The starting design is an 84-residue minibinder set against a phosphopantetheine-binding protein from Rhodococcus sp. BP22. The interfaces described here are predicted, and every verdict on binding comes from computation on them, not from measurement.

Target: PELGRKSEFRSPETVQQQKIADVFTELLDGRRIGIDESFFDLGGNSLVATRLVARVNAELGTGLRVLDLFEAPTIEELALRAESSEARGVRPVLGVVERPSVIPLS

Starting design: NPPKSYAEMSPAERRRERKFEMALFLYENFEEAKKNGGRFSPRTEAVLRELLTPRQLRELKRMVREAEGESRSTMVRRFMRLLD

Predicted complex (target, then binder):
């Protein structure tokens, strides 16, 4: 039986996913990329991997490592890791920290 | 037959695929180090310290110094074992 290919293209659903998708598209000469497609299936190699991680960190202000891409090679997986990296507070001082304000309960 | 996409792989297949891709990354950097007098650039070494335990990095450095004319497939298999 010829069950369908990935019939379900999955677009970015968050701002972080969209920013990571933009980096994927730029570095992998991109058509639109589903958030469940692997960096490695898209033709990524070691040079591009290093550049992708650096670009994502610059765009999101995060501390991802190349290991994170190897362990989480899709946009959706990598976005989750990026959130954890940001939540661990590894932002450089040069990034200028805004002051927290009183946050209404949502 | 077309290769499976990552999305189509089982969890076990994905784990193997991720390790294989890491082994290829090590191979590419191993080849570059051989061309560079057996040394990794400081940027590359920083990335390798993120990927590898100190023991694994020492072993990788030893392999750079000692491996002789082995094929790509042989070296990738050795890197797969290194990552175990």
């Amino acid at each position: 039986p010829e069950l369908g290919r990935k019939s379900e293209f999955r677009s970015p659903e968050t701002v972080q996913q969209q920013k990571i998708a933009d980096v994927f598209t730029e570095l992998l000469d991109g058509r639109r990329i589903g958030i469940d497609e692997s960096f490695f299936d898209l033709g990524g190699n070691s040079l591009v991997a290093t550049r992708l991680v650096a670009r994502v960190n610059a765009e999101l202000g995060t501390g991802l490592r190349v290991l994170d891409l190897f362990e989480a090679p899709t946009i959706e997986e990598l976005a989750l890791r990026a959130e954890s990296s940001e939540a661990r507070g590894v932002r450089p001082v040069l990034g200028v920290v805004e002051r927290p304000s009183v946050i209404p309960l949502s | 037959n077309p290769p499976k996409s990552y999305a189509e792989m089982s969890p076990a297949e994905r784990r193997r695929e991720r390790k294989f891709e890491m082994a290829l990354f090590l191979y590419e950097n191993f080849e570059e180090a051989k061309k560079n007098g057996g040394r990794f650039s400081p940027r590359t070494e920083a990335v390798l310290r993120e990927l590898l335990t100190p023991r694994q990095l020492r072993e990788l450095k030893r392999m750079v110094r000692e491996a002789e004319g082995e094929s790509r497939s042989t070296m990738v298999r050795r890197f797969m074992r290194l990552l175990d």

The binder engages the target with a loop and two helices. In the loop, Tyr6 lies against target Ser38, Pro73 and Thr74. On helix 1, Arg18 meets target Glu71 and Pro73, while Glu21, Met22 and Phe25 gather around target Phe70 and Glu28 hydrogen-bonds to target Ser46. On helix 2, Val47, Glu50 and Leu51 all contact target Val66. Each trial changes the binder, starting from the best design so far, called the parent.

## Trial 1

Is predicted binding gained or reduced with Glu21Lys and Glu50Gln? Gained, and this variant becomes the parent. On helix 1, Lys21 keeps its contact with target Phe40 but leaves Phe70. On helix 2, Gln50 retains the hydrogen bond to target Val66's backbone and rests against that residue instead of Arg65. Shedding two negative charges may suit this acidic target.

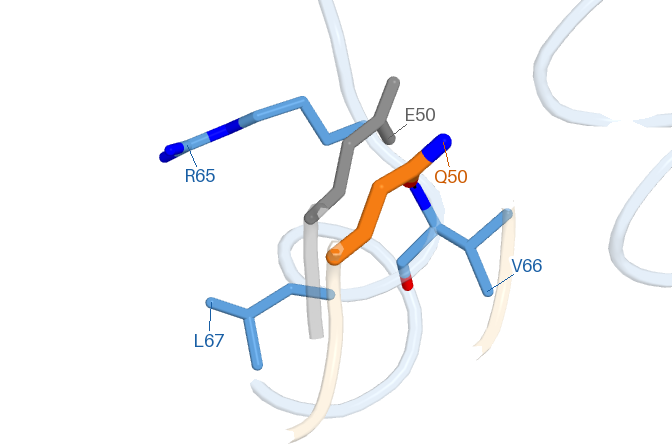
Glu50Gln beside target Arg65, Val66 and Leu67, with the old side chain gray, the new one orange and target residues blue. The close-ups each come from a single predicted structure, whose polar contacts are dashed; a bond that most other predictions lack is treated as absent in the text.

## Trial 2

Do Glu8Lys, Arg18Tyr and Leu51Asn make the modelled association less stable? Yes, much less, and no reliable pose emerges. Glu8, in the loop, has no lasting target contact to lose. Arg18, however, lies against target Glu71 and Pro73, and Leu51 covers target Val66, Leu67 and Phe70. Polar asparagine is plausibly a poor partner for that greasy patch.

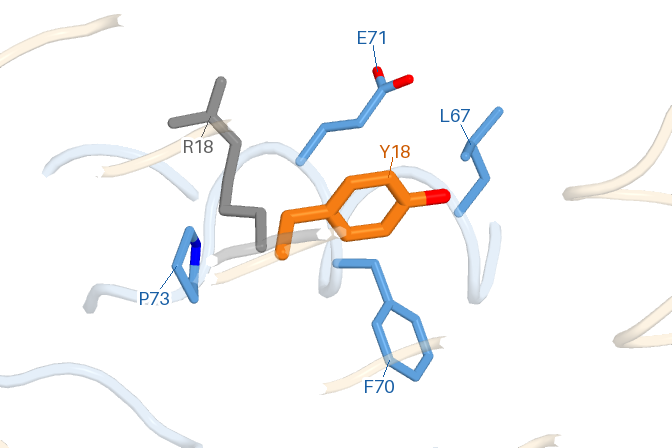
Arg18Tyr overlaid on the parent's pose, near target Leu67, Phe70, Glu71 and Pro73.

## Trial 3

Would a variant with Tyr6Glu and Leu51Val be expected to bind less well than the parent? Yes, far less well, and its placement is uncertain. Glutamate replaces the ring lying on target Pro73 with a negative charge near target Asp41, while valine shortens the reach toward target Leu67 and Phe70. Either could be responsible.

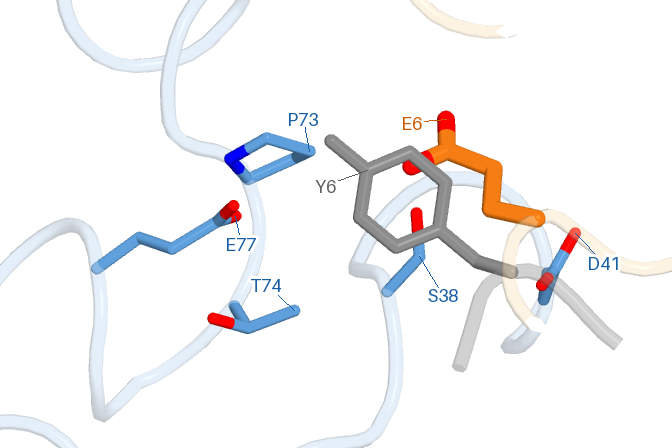
Tyr6Glu with target Ser38, Asp41, Pro73, Thr74 and Glu77.

## Trial 4

What happens to predicted binding with Arg14Met and Phe25Leu? It drops sharply, leaving no trustworthy pose. In the parent's first helix, Arg14 only grazes target Glu77, whereas Phe25 presses on target Ser46 and Phe70. Losing that broad aromatic face seems the likelier cause.

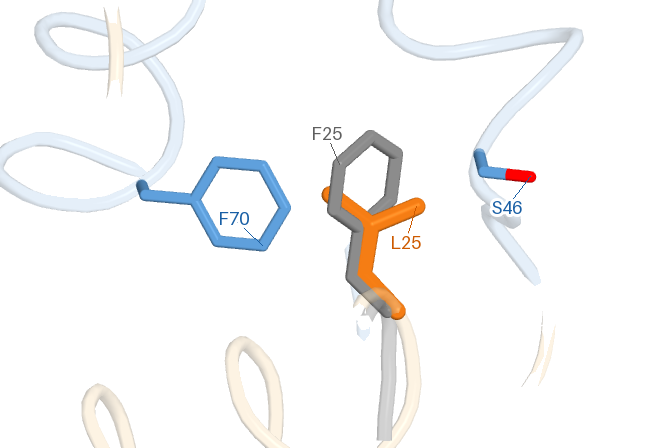
Phe25Leu superimposed on the parent's pose, beside target Ser46 and Phe70.

## Trial 5

Is the computed association less stable with Ala7Glu and Phe25Ile? Yes, by a wide margin. Ile25 still reaches target Ser46 and Phe70, though with a smaller, branched side chain. In the loop, Ala7 just brushes target Asp36, but Glu7 sits against it and close to target Asp41, so charge repulsion may contribute.

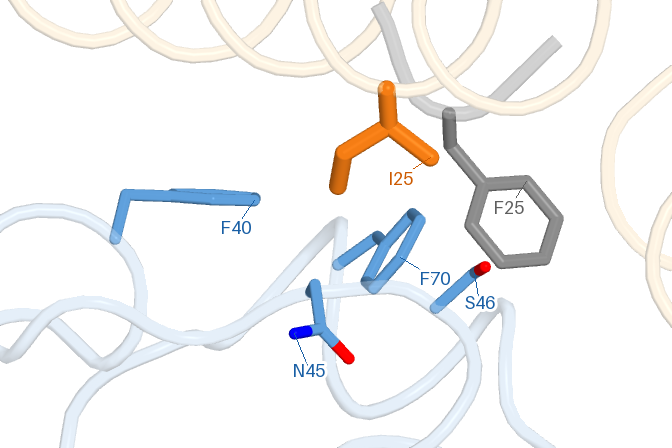
Phe25Ile among target Phe40, Asn45, Ser46 and Phe70.

## Trial 6

Would Ser5Pro, Lys21Asn and Met22Lys leave a weaker predicted binder than the parent? No, a stronger one, and all three are carried forward. Lys22 keeps methionine's contact with target Phe70 and adds a salt bridge to target Glu71, since lysine offers both a hydrocarbon stem and a charged tip. Asn21 touches target Phe70 as well as Phe40. Pro5, like serine, only skims target Asp41. These gains may outweigh Gln50 and Leu51 no longer packing against target Val66.

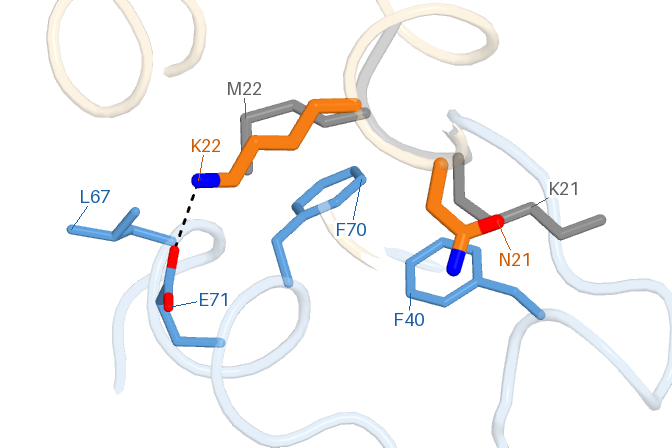
Met22Lys and Lys21Asn with target Phe40, Leu67, Phe70 and Glu71.

## Trial 7

Do Phe25Ala, Val47Tyr and Leu51Met raise or lower predicted binding? They lower it greatly, and the binder cannot be placed with confidence. Alanine removes the ring next to target Phe70, tyrosine adds bulk where Val47 meets target Val66, and methionine reshapes the contact with target Leu67 and Phe70. Their effects cannot be separated.

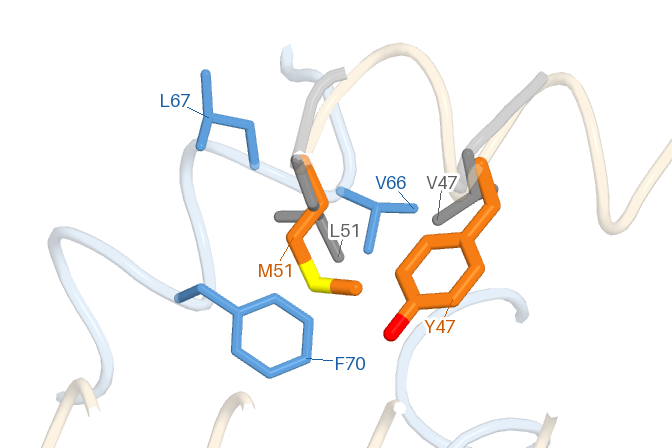
Val47Tyr and Leu51Met laid onto the parent's pose, by target Val66, Leu67 and Phe70.

## Trial 8

Do Arg18Met and Asn29Tyr destabilize the modelled complex? No, it becomes more stable, and this is the new parent. Met18 gives up arginine's salt bridge to target Glu71 but lies against both Glu71 and Phe70. Further along helix 1, Tyr29 rests on target Ser46, which asparagine scarcely reached. Binder Tyr6 gains a hydrogen bond to target Glu77, and Phe25 gains contact with target Phe40. Lys22 also loses its salt bridge, suggesting that closer packing can compensate for ion pairs here.

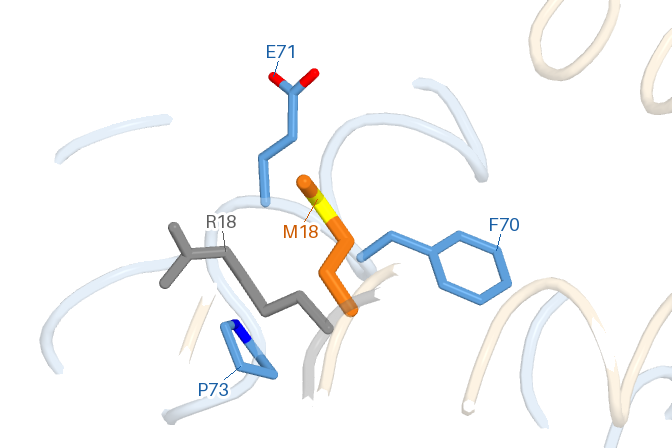
Arg18Met beside target Phe70, Glu71 and Pro73.

## Trial 9

Is a variant with Phe25Leu and Gln50Phe predicted to bind less well than the parent? Yes, far less well, with no dependable pose. The parent's Phe25 now spans target Phe40, Asn45, Ser46, Ala49 and Phe70, a space leucine probably underfills. Gln50 hydrogen-bonds to the backbone of target Val66 and Leu67, which a phenylalanine side chain cannot do.

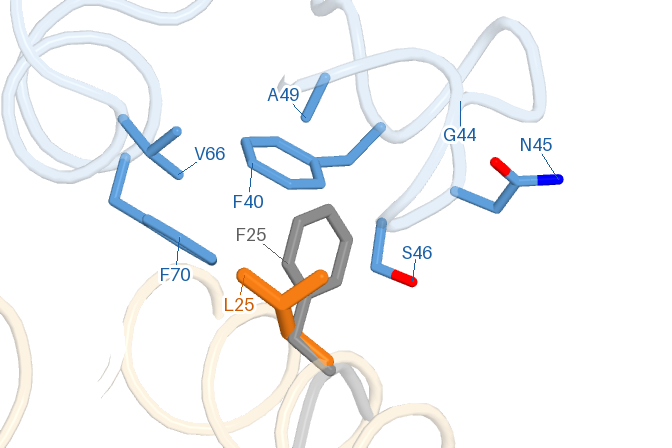
Phe25Leu overlaid on the parent's pose, among target Phe40, Asn45, Ser46, Ala49 and Phe70.

## Trial 10

Is binding expected to be gained or reduced with Tyr6Phe and Gln50Glu? Neither; it is about the same, and the parent stays. Phe6 still lies on target Ser38, Pro73 and Thr74 but loses the hydrogen bonds to Glu77 and Asp41. Glu50 keeps its bond to target Val66's backbone, though not to Leu67's, and binder Phe25 picks up target Val66. The ring at position 6 appears to matter more than its hydroxyl.

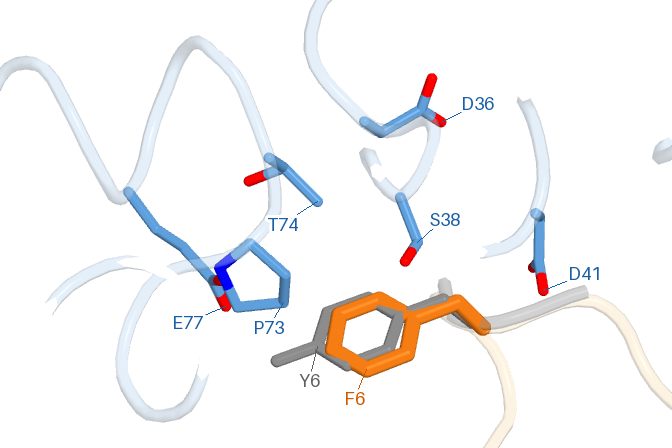
Tyr6Phe with target Ser38, Asp41, Pro73, Thr74 and Glu77.

## Trial 11

Do Lys22Met and Glu28Asp make the predicted association less stable? Yes, so neither is kept. Met22 contacts target Phe70 as lysine does, but without a positive charge. Asp28 still hydrogen-bonds to target Ser46 yet loses glutamate's bond to its backbone, probably because it is one carbon shorter.

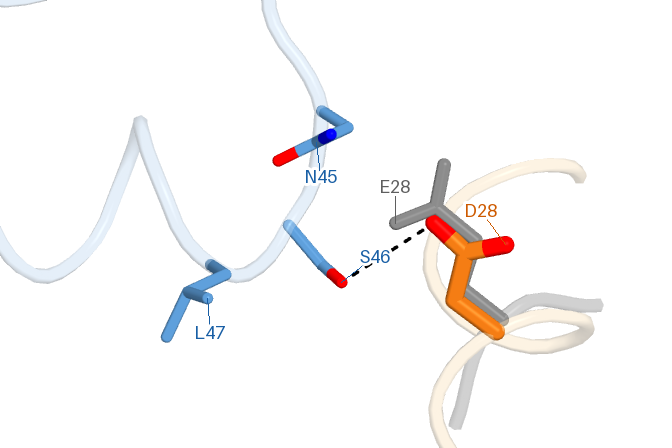
Glu28Asp near target Asn45, Ser46 and Leu47.

## Trial 12

Would Tyr29Val and Leu51Phe give poorer modelled binding than the parent? Yes, poorer. Val29 loses tyrosine's hold on target Ser46. Phe51 adds target Val66 to its contacts with Leu67 and Phe70, and binder Lys22 regains its salt bridge. However, Met18 leaves target Phe70, and Phe25 leaves target Phe40 and Asn45. A bulkier helix 2 may be unseating helix 1.

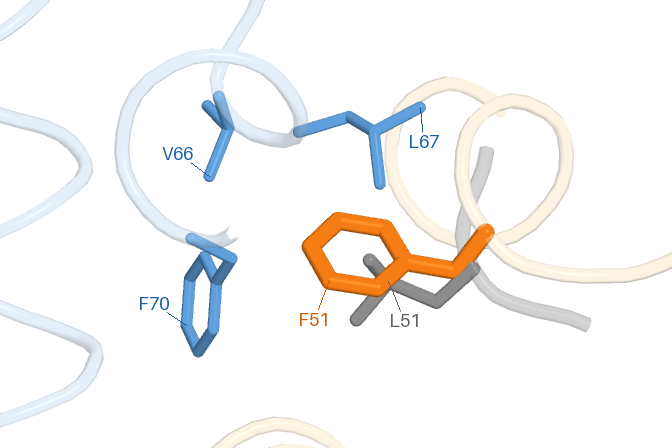
Leu51Phe against target Val66, Leu67 and Phe70.

## Trial 13

Which way does predicted binding move with Tyr6Thr, Ala7Met and Glu28Gly? Steeply down, and no pose is convincing. Threonine lacks the ring that covers target Pro73 and Thr74, while methionine enlarges the residue beside target Asp36. Glycine removes the side chain that bonds to target Ser46 and may also loosen helix 1.

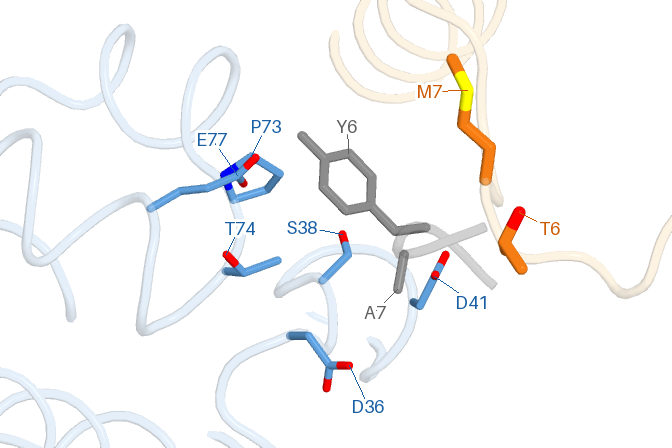
Tyr6Thr and Ala7Met placed on the parent's pose, near target Asp36, Ser38, Pro73, Thr74 and Glu77.

## Trial 14

Is the complex computed to be less stable with Asn21Phe and Lys22Trp? Yes, much less, and the binder's position is unresolved. Asn21 fits against target Phe40 and Phe70, with Lys22 also on Phe70. Aromatic partners might seem natural there, but two large rings may overcrowd the site.

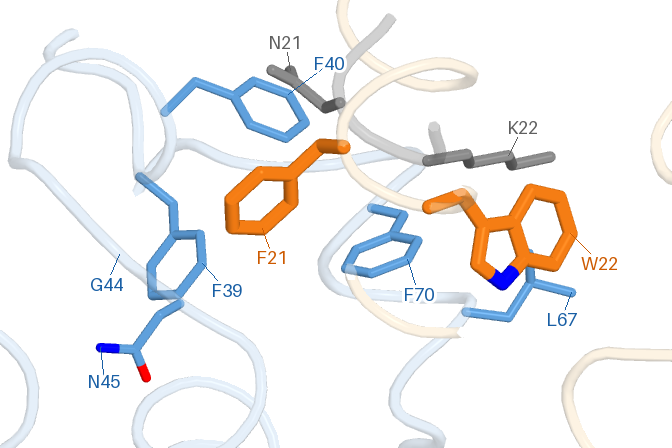
Asn21Phe and Lys22Trp with target Phe39, Phe40, Leu67 and Phe70.

## Trial 15

Would a variant with Glu17Asn, Phe25Ile and Gln50Glu be predicted to bind less well? Yes, far less well. On helix 1, Asn17 removes a negative charge near target Asp41. Glu50 keeps the backbone hydrogen bonds and adds a salt bridge to target Arg65. Both look favorable, which casts suspicion on Ile25: it loses phenylalanine's contacts with target Phe40 and Ala49.

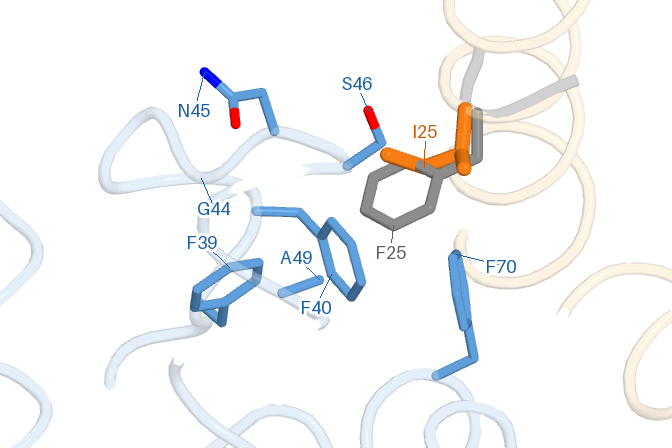
Phe25Ile among target Phe40, Asn45, Ser46, Ala49 and Phe70.

## Trial 16

Do Lys22Gln and Gln50Met add to or reduce expected binding? They reduce it severely, and no credible pose remains. Glutamine removes the positive charge from the residue on target Phe70. Methionine lacks the amide with which Gln50 can bond to the backbone of target Val66 and Leu67, a plausible source of the loss.

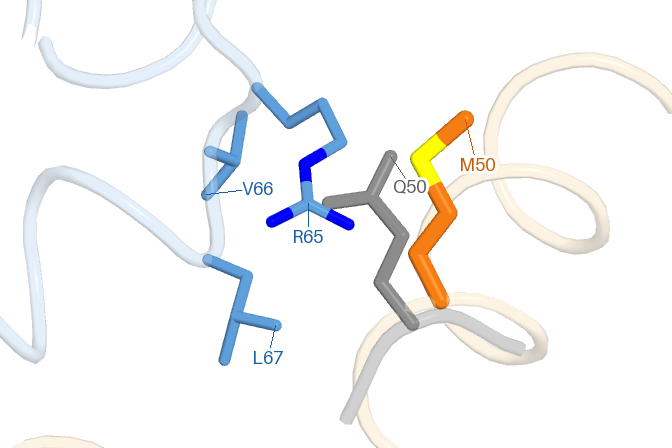
Gln50Met superimposed on the parent's pose, beside target Arg65, Val66 and Leu67.

## Trial 17

Do Tyr6Phe and Leu51Phe weaken the modelled association? Yes, greatly. Phe6 retains only target Pro73, and Phe51 keeps target Phe70 but loses Leu67. Phe6 is tolerated alongside Glu50 in trial 10, so the extra bulk at position 51, or this particular pairing, is the likelier problem.

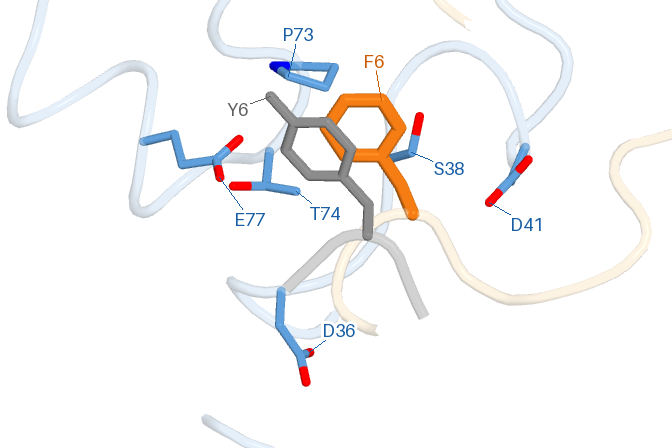
Tyr6Phe near target Ser38, Asp41, Pro73, Thr74 and Glu77.

## Trial 18

Would Phe25Met, Glu28Leu and Tyr29Ser be expected to bind less well than the parent? Yes, far less well, without a reliable pose. All three original residues contact target Ser46. The changes remove two rings and a hydrogen-bonding carboxylate together, probably leaving this end of helix 1 with little grip.

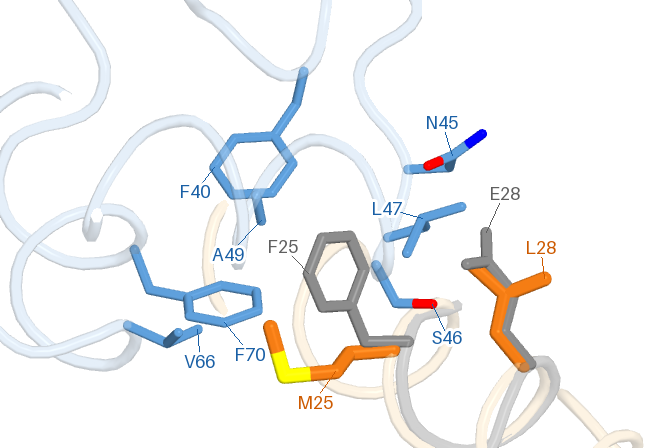
Phe25Met and Glu28Leu laid onto the parent's pose, near target Phe40, Asn45, Ser46, Ala49 and Phe70.

## The overall best design

The variant from trial 8 is the best, with a confidently modelled interface and far better predicted binding than the start. It carries Ser5Pro, Arg18Met, Glu21Asn, Met22Lys, Asn29Tyr and Glu50Gln.

Final design: NPPKPYAEMSPAERRREMKFNKALFLYEYFEEAKKNGGRFSPRTEAVLRQLLTPRQLRELKRMVREAEGESRSTMVRRFMRLLD

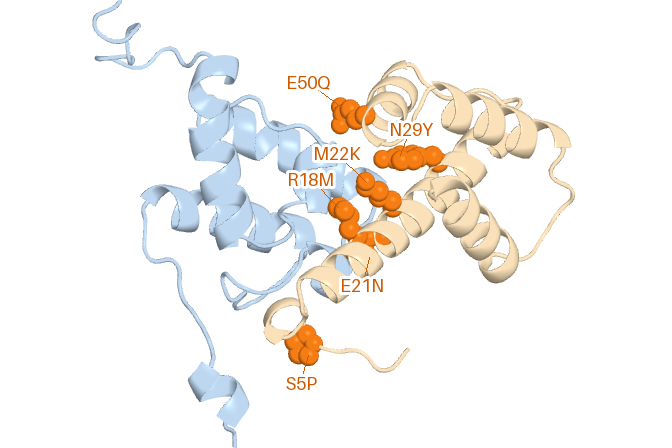
The final complex, with the target pale blue, the binder pale orange and side chains that differ from the start as orange spheres.

## What this target wants

The predictions favor a binder that surrounds target Phe70, using Met18, Asn21, Lys22, Phe25 and Leu51. Phenylalanine at 25 and leucine at 51 look especially worth keeping, since every variant replacing either fares worse, although always alongside other changes.

Around that core, they favor an aromatic ring at binder position 6 over target Pro73, and Glu28 and Tyr29 against target Ser46. Position 50 suits glutamine or glutamate, which can hydrogen-bond to the backbone of target Val66.

They disfavor large rings at 21 and 22 together, nonpolar residues at 50, and new negative charge in the binder's loop near target Asp36 and Asp41. An added salt bridge does not appear to make up for lost packing around binder Phe25.